The target is an acyl dehydratase from Pseudomonadota.

Target sequence: MLNTEYLGHKSEPRTITVERGQVLLFAKAIGETNPIYLDEEAAKAAGHPNILAPPTFGACLKFLAPAETPTYEQLGLDYKGLLHAEEKIDYFLPIHVGQELTLLTEITDMYDKKGGALEFLLRETNVYNDAQALVQKVTTTTVMRRSV

Starting binder sequence: SKYSGPYMETFIAMLLAMRQARKQKNFDKVVVINGRRYRLIGKAEDFDGDEPVRYILKVELLD

The two are predicted to dock like this:
Amino acid sequence: MLNTEYLGHKSEPRTITVERGQVLLFAKAIGETNPIYLDEEAAKAAGHPNILAPPTFGACLKFLAPAETPTYEQLGLDYKGLLHAEEKIDYFLPIHVGQELTLLTEITDMYDKKGGALEFLLRETNVYNDAQALVQKVTTTTVMRRSV
Amino acid sequence: SKYSGPYMETFIAMLLAMRQARKQKNFDKVVVINGRRYRLIGKAEDFDGDEPVRYILKVELLD
């Protein structure tokens, strides 16, 4: 059962450097072929500081720099009942290899349906560059069947 | 668990949805991961030139 006292919880900021190996692995895993995601010389020729991360890379950042609290246990989550996951990714500025990014996650909604049989968790992760500009917003919806 | 079960399968399904989203602006398809069916639904919208600036990706366990 979701612990609704965490509604509105804001994580501690997490800062990472975008690593070349992470970007290249992700680009290949999702089948990118544009050289701006694969080759530094091509990215620079196109006017970018370095290899770009594909637009959906922002969804991976929360796994690379997870919020430490609240834990799944503190939230009352049981991913064994996971039925549905949704990611909305808004892309405002490019992410490139070598860039420093700061992630802030907020729990924006928590509710149930069907008499508590389905539990809904909504989170928003804002990703900022070292100039404190918003580069991506990742909105996540997770739906779980309540365990016994 | 060492990444068996619905959590890891949903992660894999989301990666497959991200892969599909680079091929098609809109899709609705079913894939099988570890014997279970997952529906992948995606939309790319709000373009700047040829690149989308918004993705909405959904994965759903059907079994």

All structures and binding outcomes described here are computational predictions, and none comes from an assay.

## Design 1

Problem: The starting binder is the first template, meaning the best design so far. How does it respond to L15R/L57I/K58N, in its first helix and third strand?

Solution: Predicted affinity decreases. L15 grazed target F26 and I30, while arginine finds no steady partner. I57 keeps the backbone hydrogen bond to target E87, and N58 adds hydrogen bonds to target H84 and E86. Binder M18 and V59 lose contact with target F26 and A85, respectively. Lost nonpolar contact may outweigh the new bonds, but no single change can be blamed.

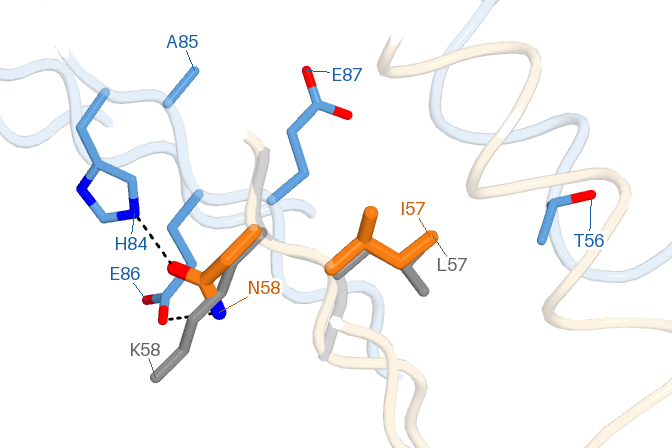
K58N and L57I near target T56 and H84 to E87, with old side chains in gray, new ones in orange and target residues in blue. Throughout, dashed lines are the polar contacts of just the one model drawn; the text follows the consensus of the predictions, so the two can differ.

## Design 2

Problem: What does R22Y, in the first helix, do to the complex?

Solution: It is predicted to destabilize the complex greatly. R22 formed a salt bridge with target E32 and lay against target P55. Tyrosine touches target I30 and E32 but has no positive charge, so the missing salt bridge is the likely cause.

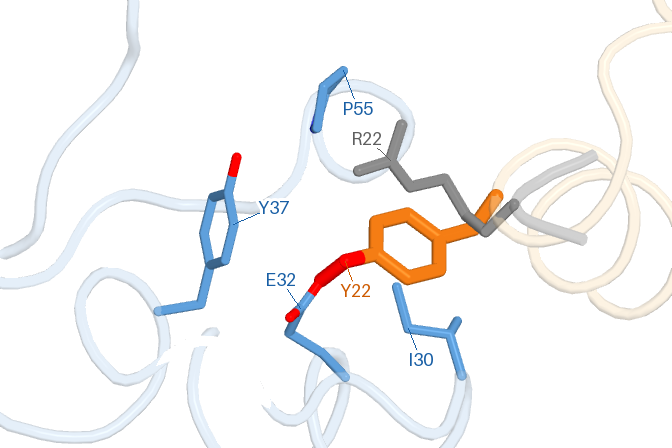
R22Y with target I30, E32, Y37 and P55.

## Design 3

Problem: How does M14L/I56M/K58R, spanning helix and strand, compare with the template?

Solution: It comes out behind in the prediction. M14 rested against target A85, E86 and E87, whereas the shorter leucine only skims A85 and E87. M56 keeps target E86 but loses K88, and binder V59 loses its hydrogen bond to target H84. R58 gains a salt bridge with target E86, apparently too little to compensate.

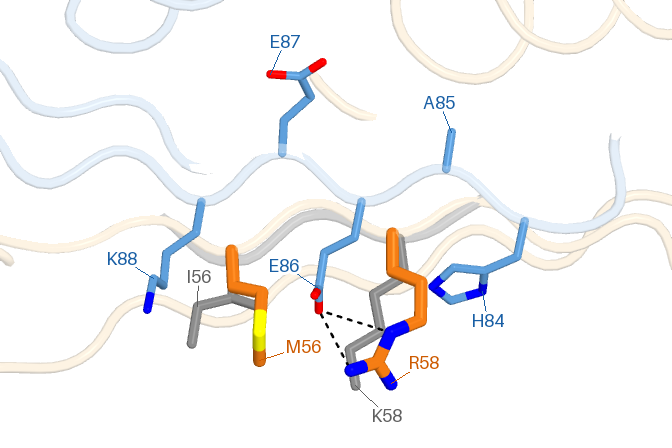
K58R and I56M beside target H84 to K88.

## Design 4

Problem: What follows from R54L/L57M/E60K, all on the third strand?

Solution: Predicted affinity increases, and this becomes the template. L54 gives up a salt bridge with target D90 but no longer holds a positive charge beside target K88. M57 keeps the backbone bond to target E87 and also reaches target T56. E60 brushed target L83 and H84, while K60 has no lasting contact. The changes arrive together, so their separate contributions are unknown.

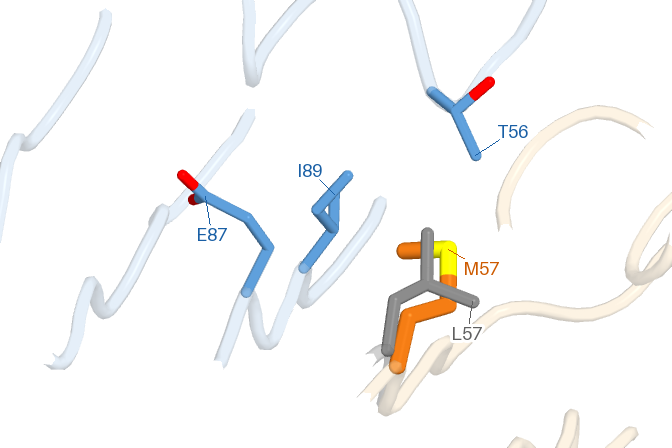
L57M with target T56, E87 and I89.

## Design 5

Problem: E51R/M57E/K58G alters a loop and the third strand. What is the effect?

Solution: The design falls far behind in the prediction, with no reliable binding arrangement. E51 had no steady partner, but M57 touched target T56 and K58 touched target E86. Glutamate may bring an unwelcome charge near target E87, and flexible glycine may loosen the strand.

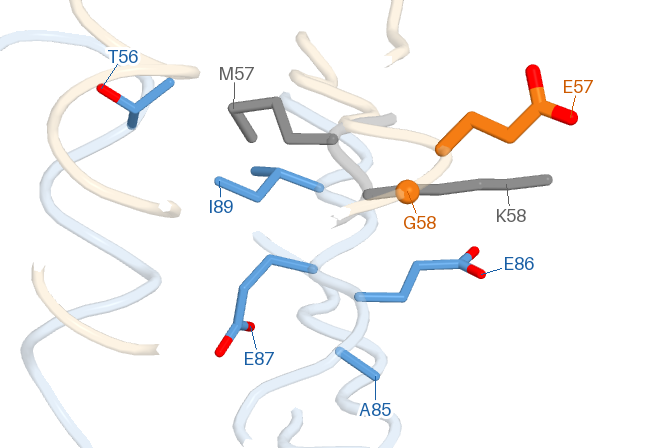
M57E and K58G, overlaid on the template's pose, near target T56, A85, E86, E87 and I89.

## Design 6

Problem: How does the binder fare with F11Y/M18R/R19S in its first helix?

Solution: Predicted affinity drops sharply, and the binder's placement becomes uncertain. In the template, F11 meets target F63 and H84, M18 meets target F26, T56 and A59, and R19 meets target I30. Placing a charge on the largely nonpolar patch under M18 is a plausible cause, though the other changes may contribute.

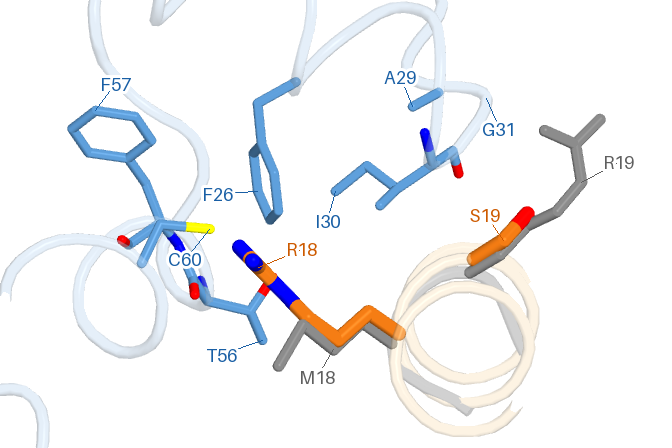
M18R and R19S, overlaid on the template's pose, near target F26, A29, I30, G31, T56, F57 and C60.

## Design 7

Problem: T10S removes a methyl group from the first helix. What happens?

Solution: The change is predicted to stabilize the complex and joins the template. Like threonine, serine touches target L83 and H84 and hydrogen-bonds to the H84 backbone. Elsewhere, binder P6 reaches target R145, and R22 trades contact with target P55 for a hydrogen bond to the I30 backbone. The smaller residue may let the helix settle differently, but its own contacts do not explain the gain.

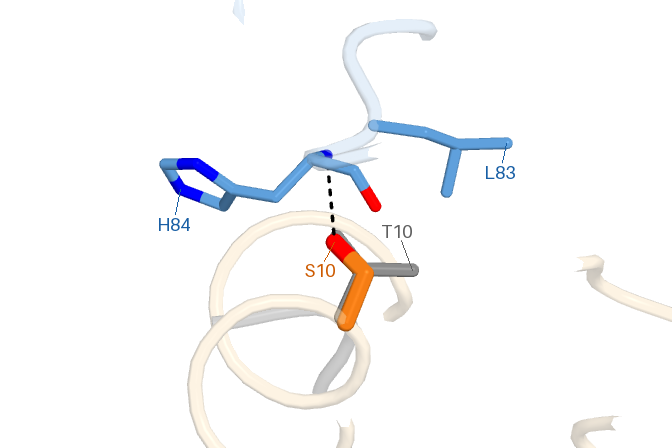
T10S beside target L83 and H84.

## Design 8

Problem: What does S10H/E51W/M57W do, with rings in the helix, loop and strand?

Solution: Predicted affinity decreases steeply. H10 loses serine's hydrogen bond to target H84. W51 reaches target P55, Y91 and P94, and W57 adds side-chain contact with target E87 and I89. However, the binder shifts, and its K2, P6 and Y7 lose target Y79, R145 and H84, respectively. The added bulk probably disturbs the overall fit.

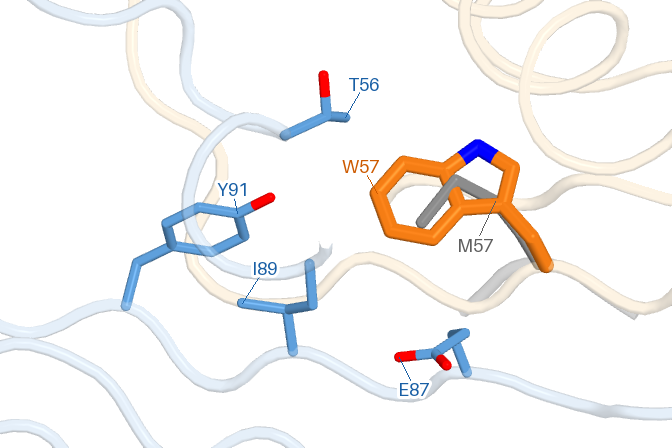
M57W among target T56, E87, I89 and Y91.

## Design 9

Problem: L54R restores the strand's original arginine. How does it compare?

Solution: Predicted affinity is essentially unchanged, and the template keeps leucine. Both residues lie against target K88. Arginine regains the salt bridge with target D90 but also brings its charge near that of K88, and the effects may cancel.

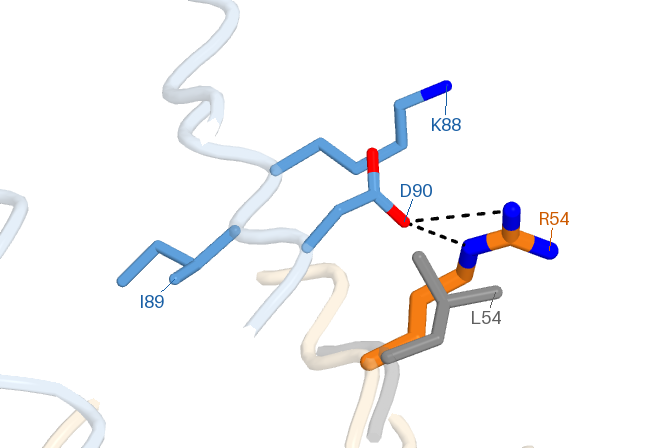
L54R with target K88, I89 and D90.

## Design 10

Problem: What is the result of M14R in the first helix?

Solution: The complex is predicted to be much less stable. Methionine lay against target E86 and E87, while arginine touches only E87 and forms no salt bridge. Binder Y7 also loses target L82. Despite its acidic neighbors, this position seems to need snug nonpolar contact more than charge.

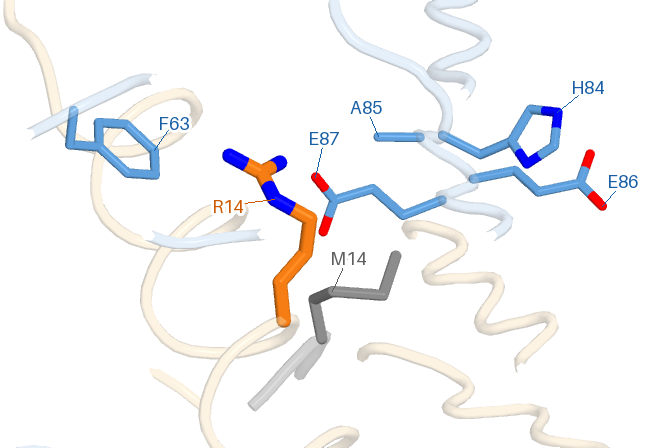
M14R near target F63 and H84 to E87.

## Design 11

Problem: How does the third strand respond to L54E/I56V/M57S?

Solution: The design comes out far behind in the prediction. E54 still touches target K88 but puts a negative charge near target D90. V56 keeps isoleucine's partners, target E86 and K88. S57 retains the backbone bond to target E87 but loses T56. Repulsion and reduced nonpolar bulk could both matter.

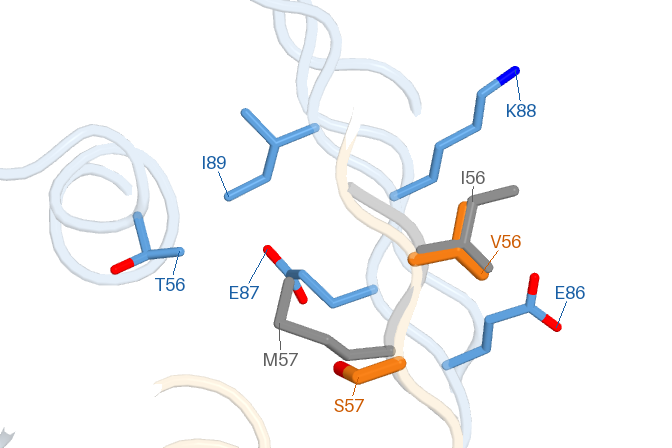
M57S and I56V with target T56, E86, E87, K88 and I89.

## Design 12

Problem: F11L replaces an aromatic side chain in the helix with an aliphatic one. What follows?

Solution: The design draws level in the prediction, so F11 stays. Leucine contacts target F63 and H84 just as phenylalanine does, which suggests that a nonpolar group suffices here without a ring.

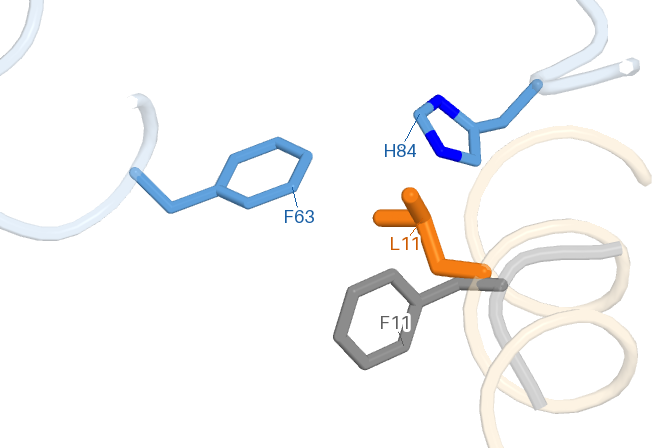
F11L beside target F63 and H84.

## Design 13

Problem: What does L54R/Y55E/M57L, on the third strand, do to predicted affinity?

Solution: Predicted affinity increases, and all three changes enter the template. Y55 lay against target P55 and T56. Glutamate instead touches and hydrogen-bonds to target Y91, keeping the backbone bond to I89. R54 regains its salt bridge with target D90, and L57 loses target T56 while staying paired with E87. Since L54R alone was neutral, the new bond to Y91 is a reasonable explanation, but Y55E is never tested alone.

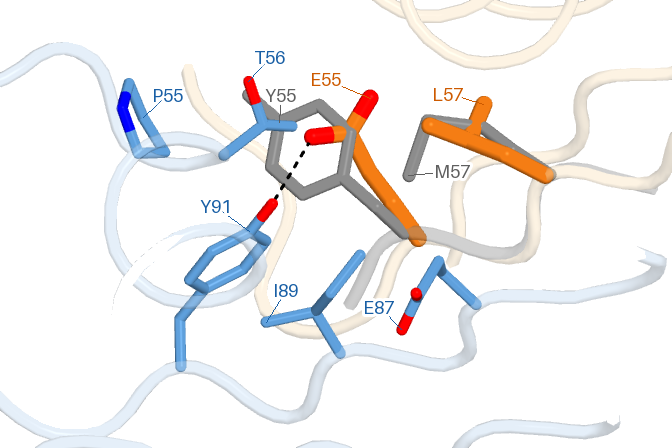
Y55E and M57L with target P55, T56, E87, I89 and Y91.

## Design 14

Problem: How does I56A, in the third strand, compare with the template?

Solution: It is predicted to destabilize the complex severely. Isoleucine lay across target E86 and K88, whereas alanine makes only glancing contact with target K88 through Y91. Alanine also favors strands less than a beta-branched residue does, so both contact and strand shape may suffer.

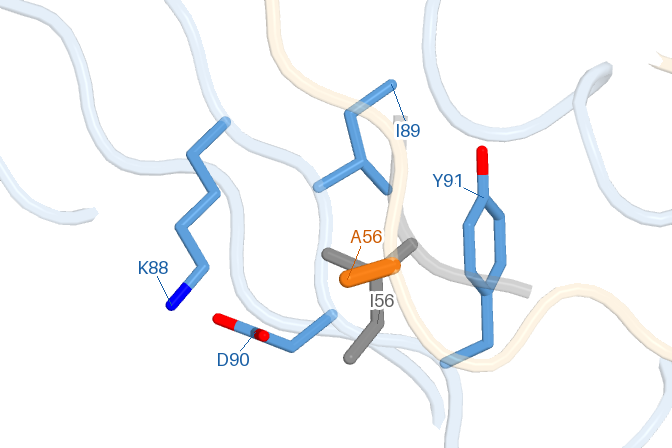
I56A, with the old binder overlaid on the new pose, near target K88, I89, D90 and Y91.

## Design 15

Problem: What happens with I56T at the same position?

Solution: Predicted affinity holds about steady, and the template keeps isoleucine. Threonine touches target E86 but not K88. It is beta-branched like isoleucine, so shape may matter more than hydrophobicity here. Valine shares that shape, but the other changes in design 11 obscure its effect.

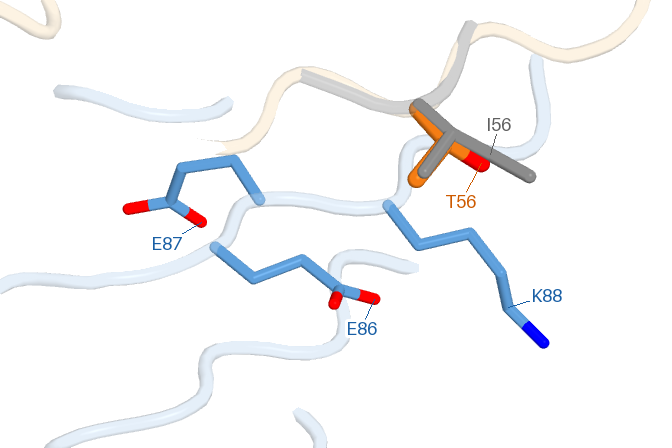
I56T with target E86, E87 and K88.

## Design 16

Problem: What is the effect of L57A, one step along the strand?

Solution: The design comes out behind in the prediction. The backbone bond to target E87 survives, but binder S10, M18 and R19 lose their links to target L83, F26 and A29, respectively. Leucine makes no steady side-chain contact with the target, so its bulk may instead help position the binder's helix.

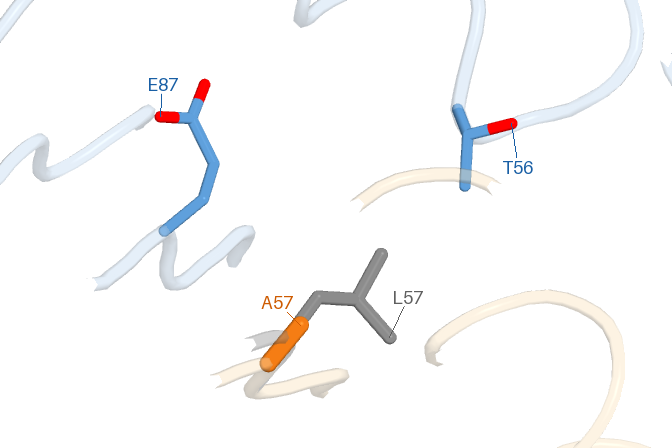
L57A near target T56 and E87.

## Design 17

Problem: How does F11W/L15F/K58V, in the helix and strand, fare?

Solution: Predicted affinity falls heavily, and no dependable pose emerges. In the template, F11 meets target F63 and H84, L15 grazes target F26 and I30, and K58 touches target E86. The larger rings may crowd the helix face, although replacing the lysine could also contribute.

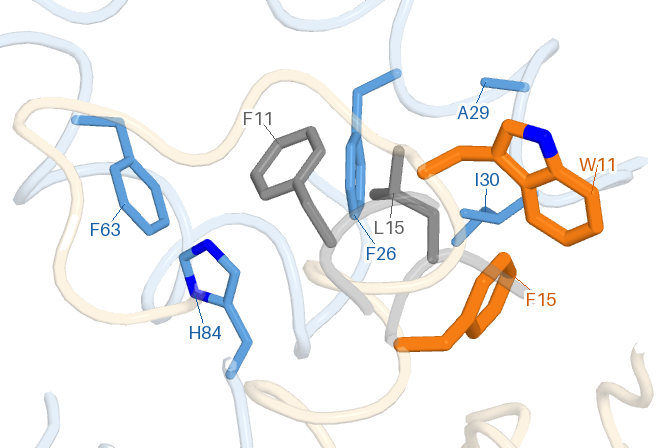
F11W and L15F, overlaid on the template's pose, near target F26, A29, I30, F63 and H84.

## Design 18

Problem: What does L61F do near the end of the third strand?

Solution: Predicted stability is about the same, so L61 remains. Phenylalanine keeps leucine's contact with target L83 and also reaches target R145. This edge of the interface appears to have room for a ring without rewarding it.

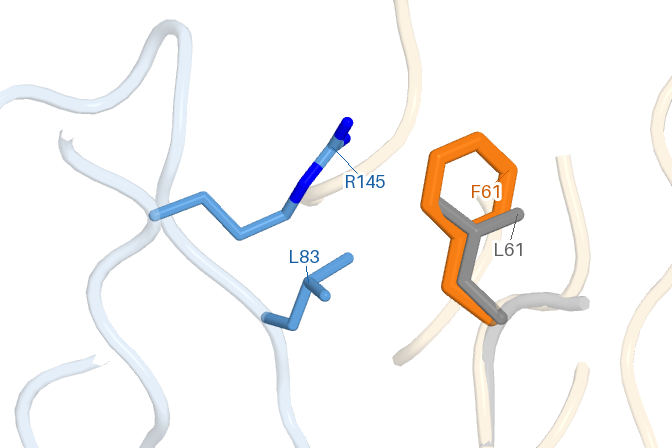
L61F with target L83 and R145.

## Design 19

Problem: How does Y7M, early in the first helix, compare?

Solution: The prediction shows no clear difference, and Y7 stays. Methionine keeps target Y79 and L82 but loses contact with H84 and the hydrogen bond to Y72. Binder S4 gains a hydrogen bond to the target's Y79 backbone, which may offset the loss.

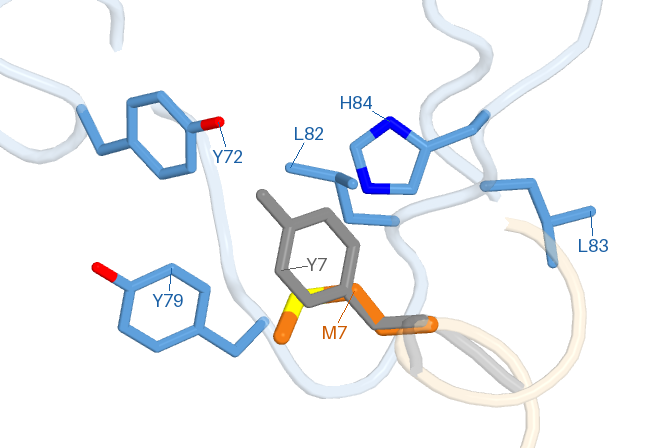
Y7M among target Y72, Y79, L82, L83 and H84.

## What the predictions favor

Design 13 is the best overall. It differs from the start by T10S/Y55E/E60K and comes out far ahead of it in the prediction, with a confidently modelled interface.

Final binder sequence: SKYSGPYMESFIAMLLAMRQARKQKNFDKVVVINGRRYRLIGKAEDFDGDEPVREILKVKLLD

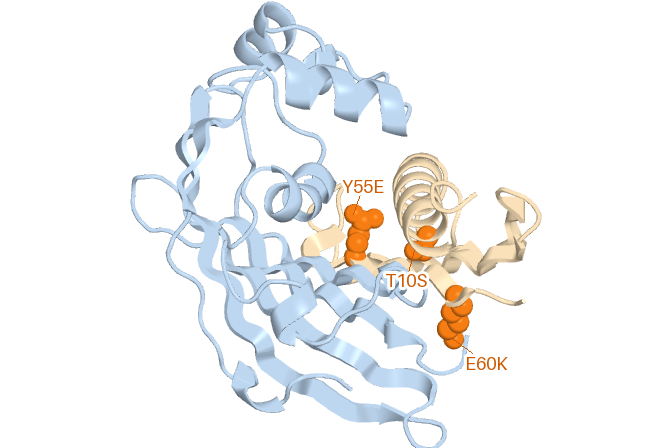
The whole final complex, with the target in pale blue, the binder in pale orange and side chains that differ from the start as orange spheres.

The predictions favor a binder that pairs a strand with the target's strand and lays a helix alongside. Binder positions 53, 55, 57 and 59 make backbone hydrogen bonds to target Y91, I89, E87 and A85. On this strand, position 56 suits isoleucine or threonine, and position 57 suits a medium nonpolar residue such as leucine or methionine. Glutamate at 55, bonded to target Y91, and lysine at 58, against target E86, belong to the best combination, though neither is tested alone. Positions 54 and 61 allow some choice.

On the helix, the predictions favor a small serine at 10 against target H84, phenylalanine or leucine at 11 against F63, methionine at 14 against E86 and E87, and arginine at 22 paired with E32. Methionine at 18 covers the patch around target F26, and position 7 accepts tyrosine or methionine against target Y79 and L82.

The clearest changes to avoid are removing the charge at 22, placing arginine at 14, and trimming 56 or 57 to alanine. Combined changes also warn, less specifically, against larger rings at 10, 11, 15 or 57, a charge at 18 or 57, an acid at 54, and glycine in the pairing strand.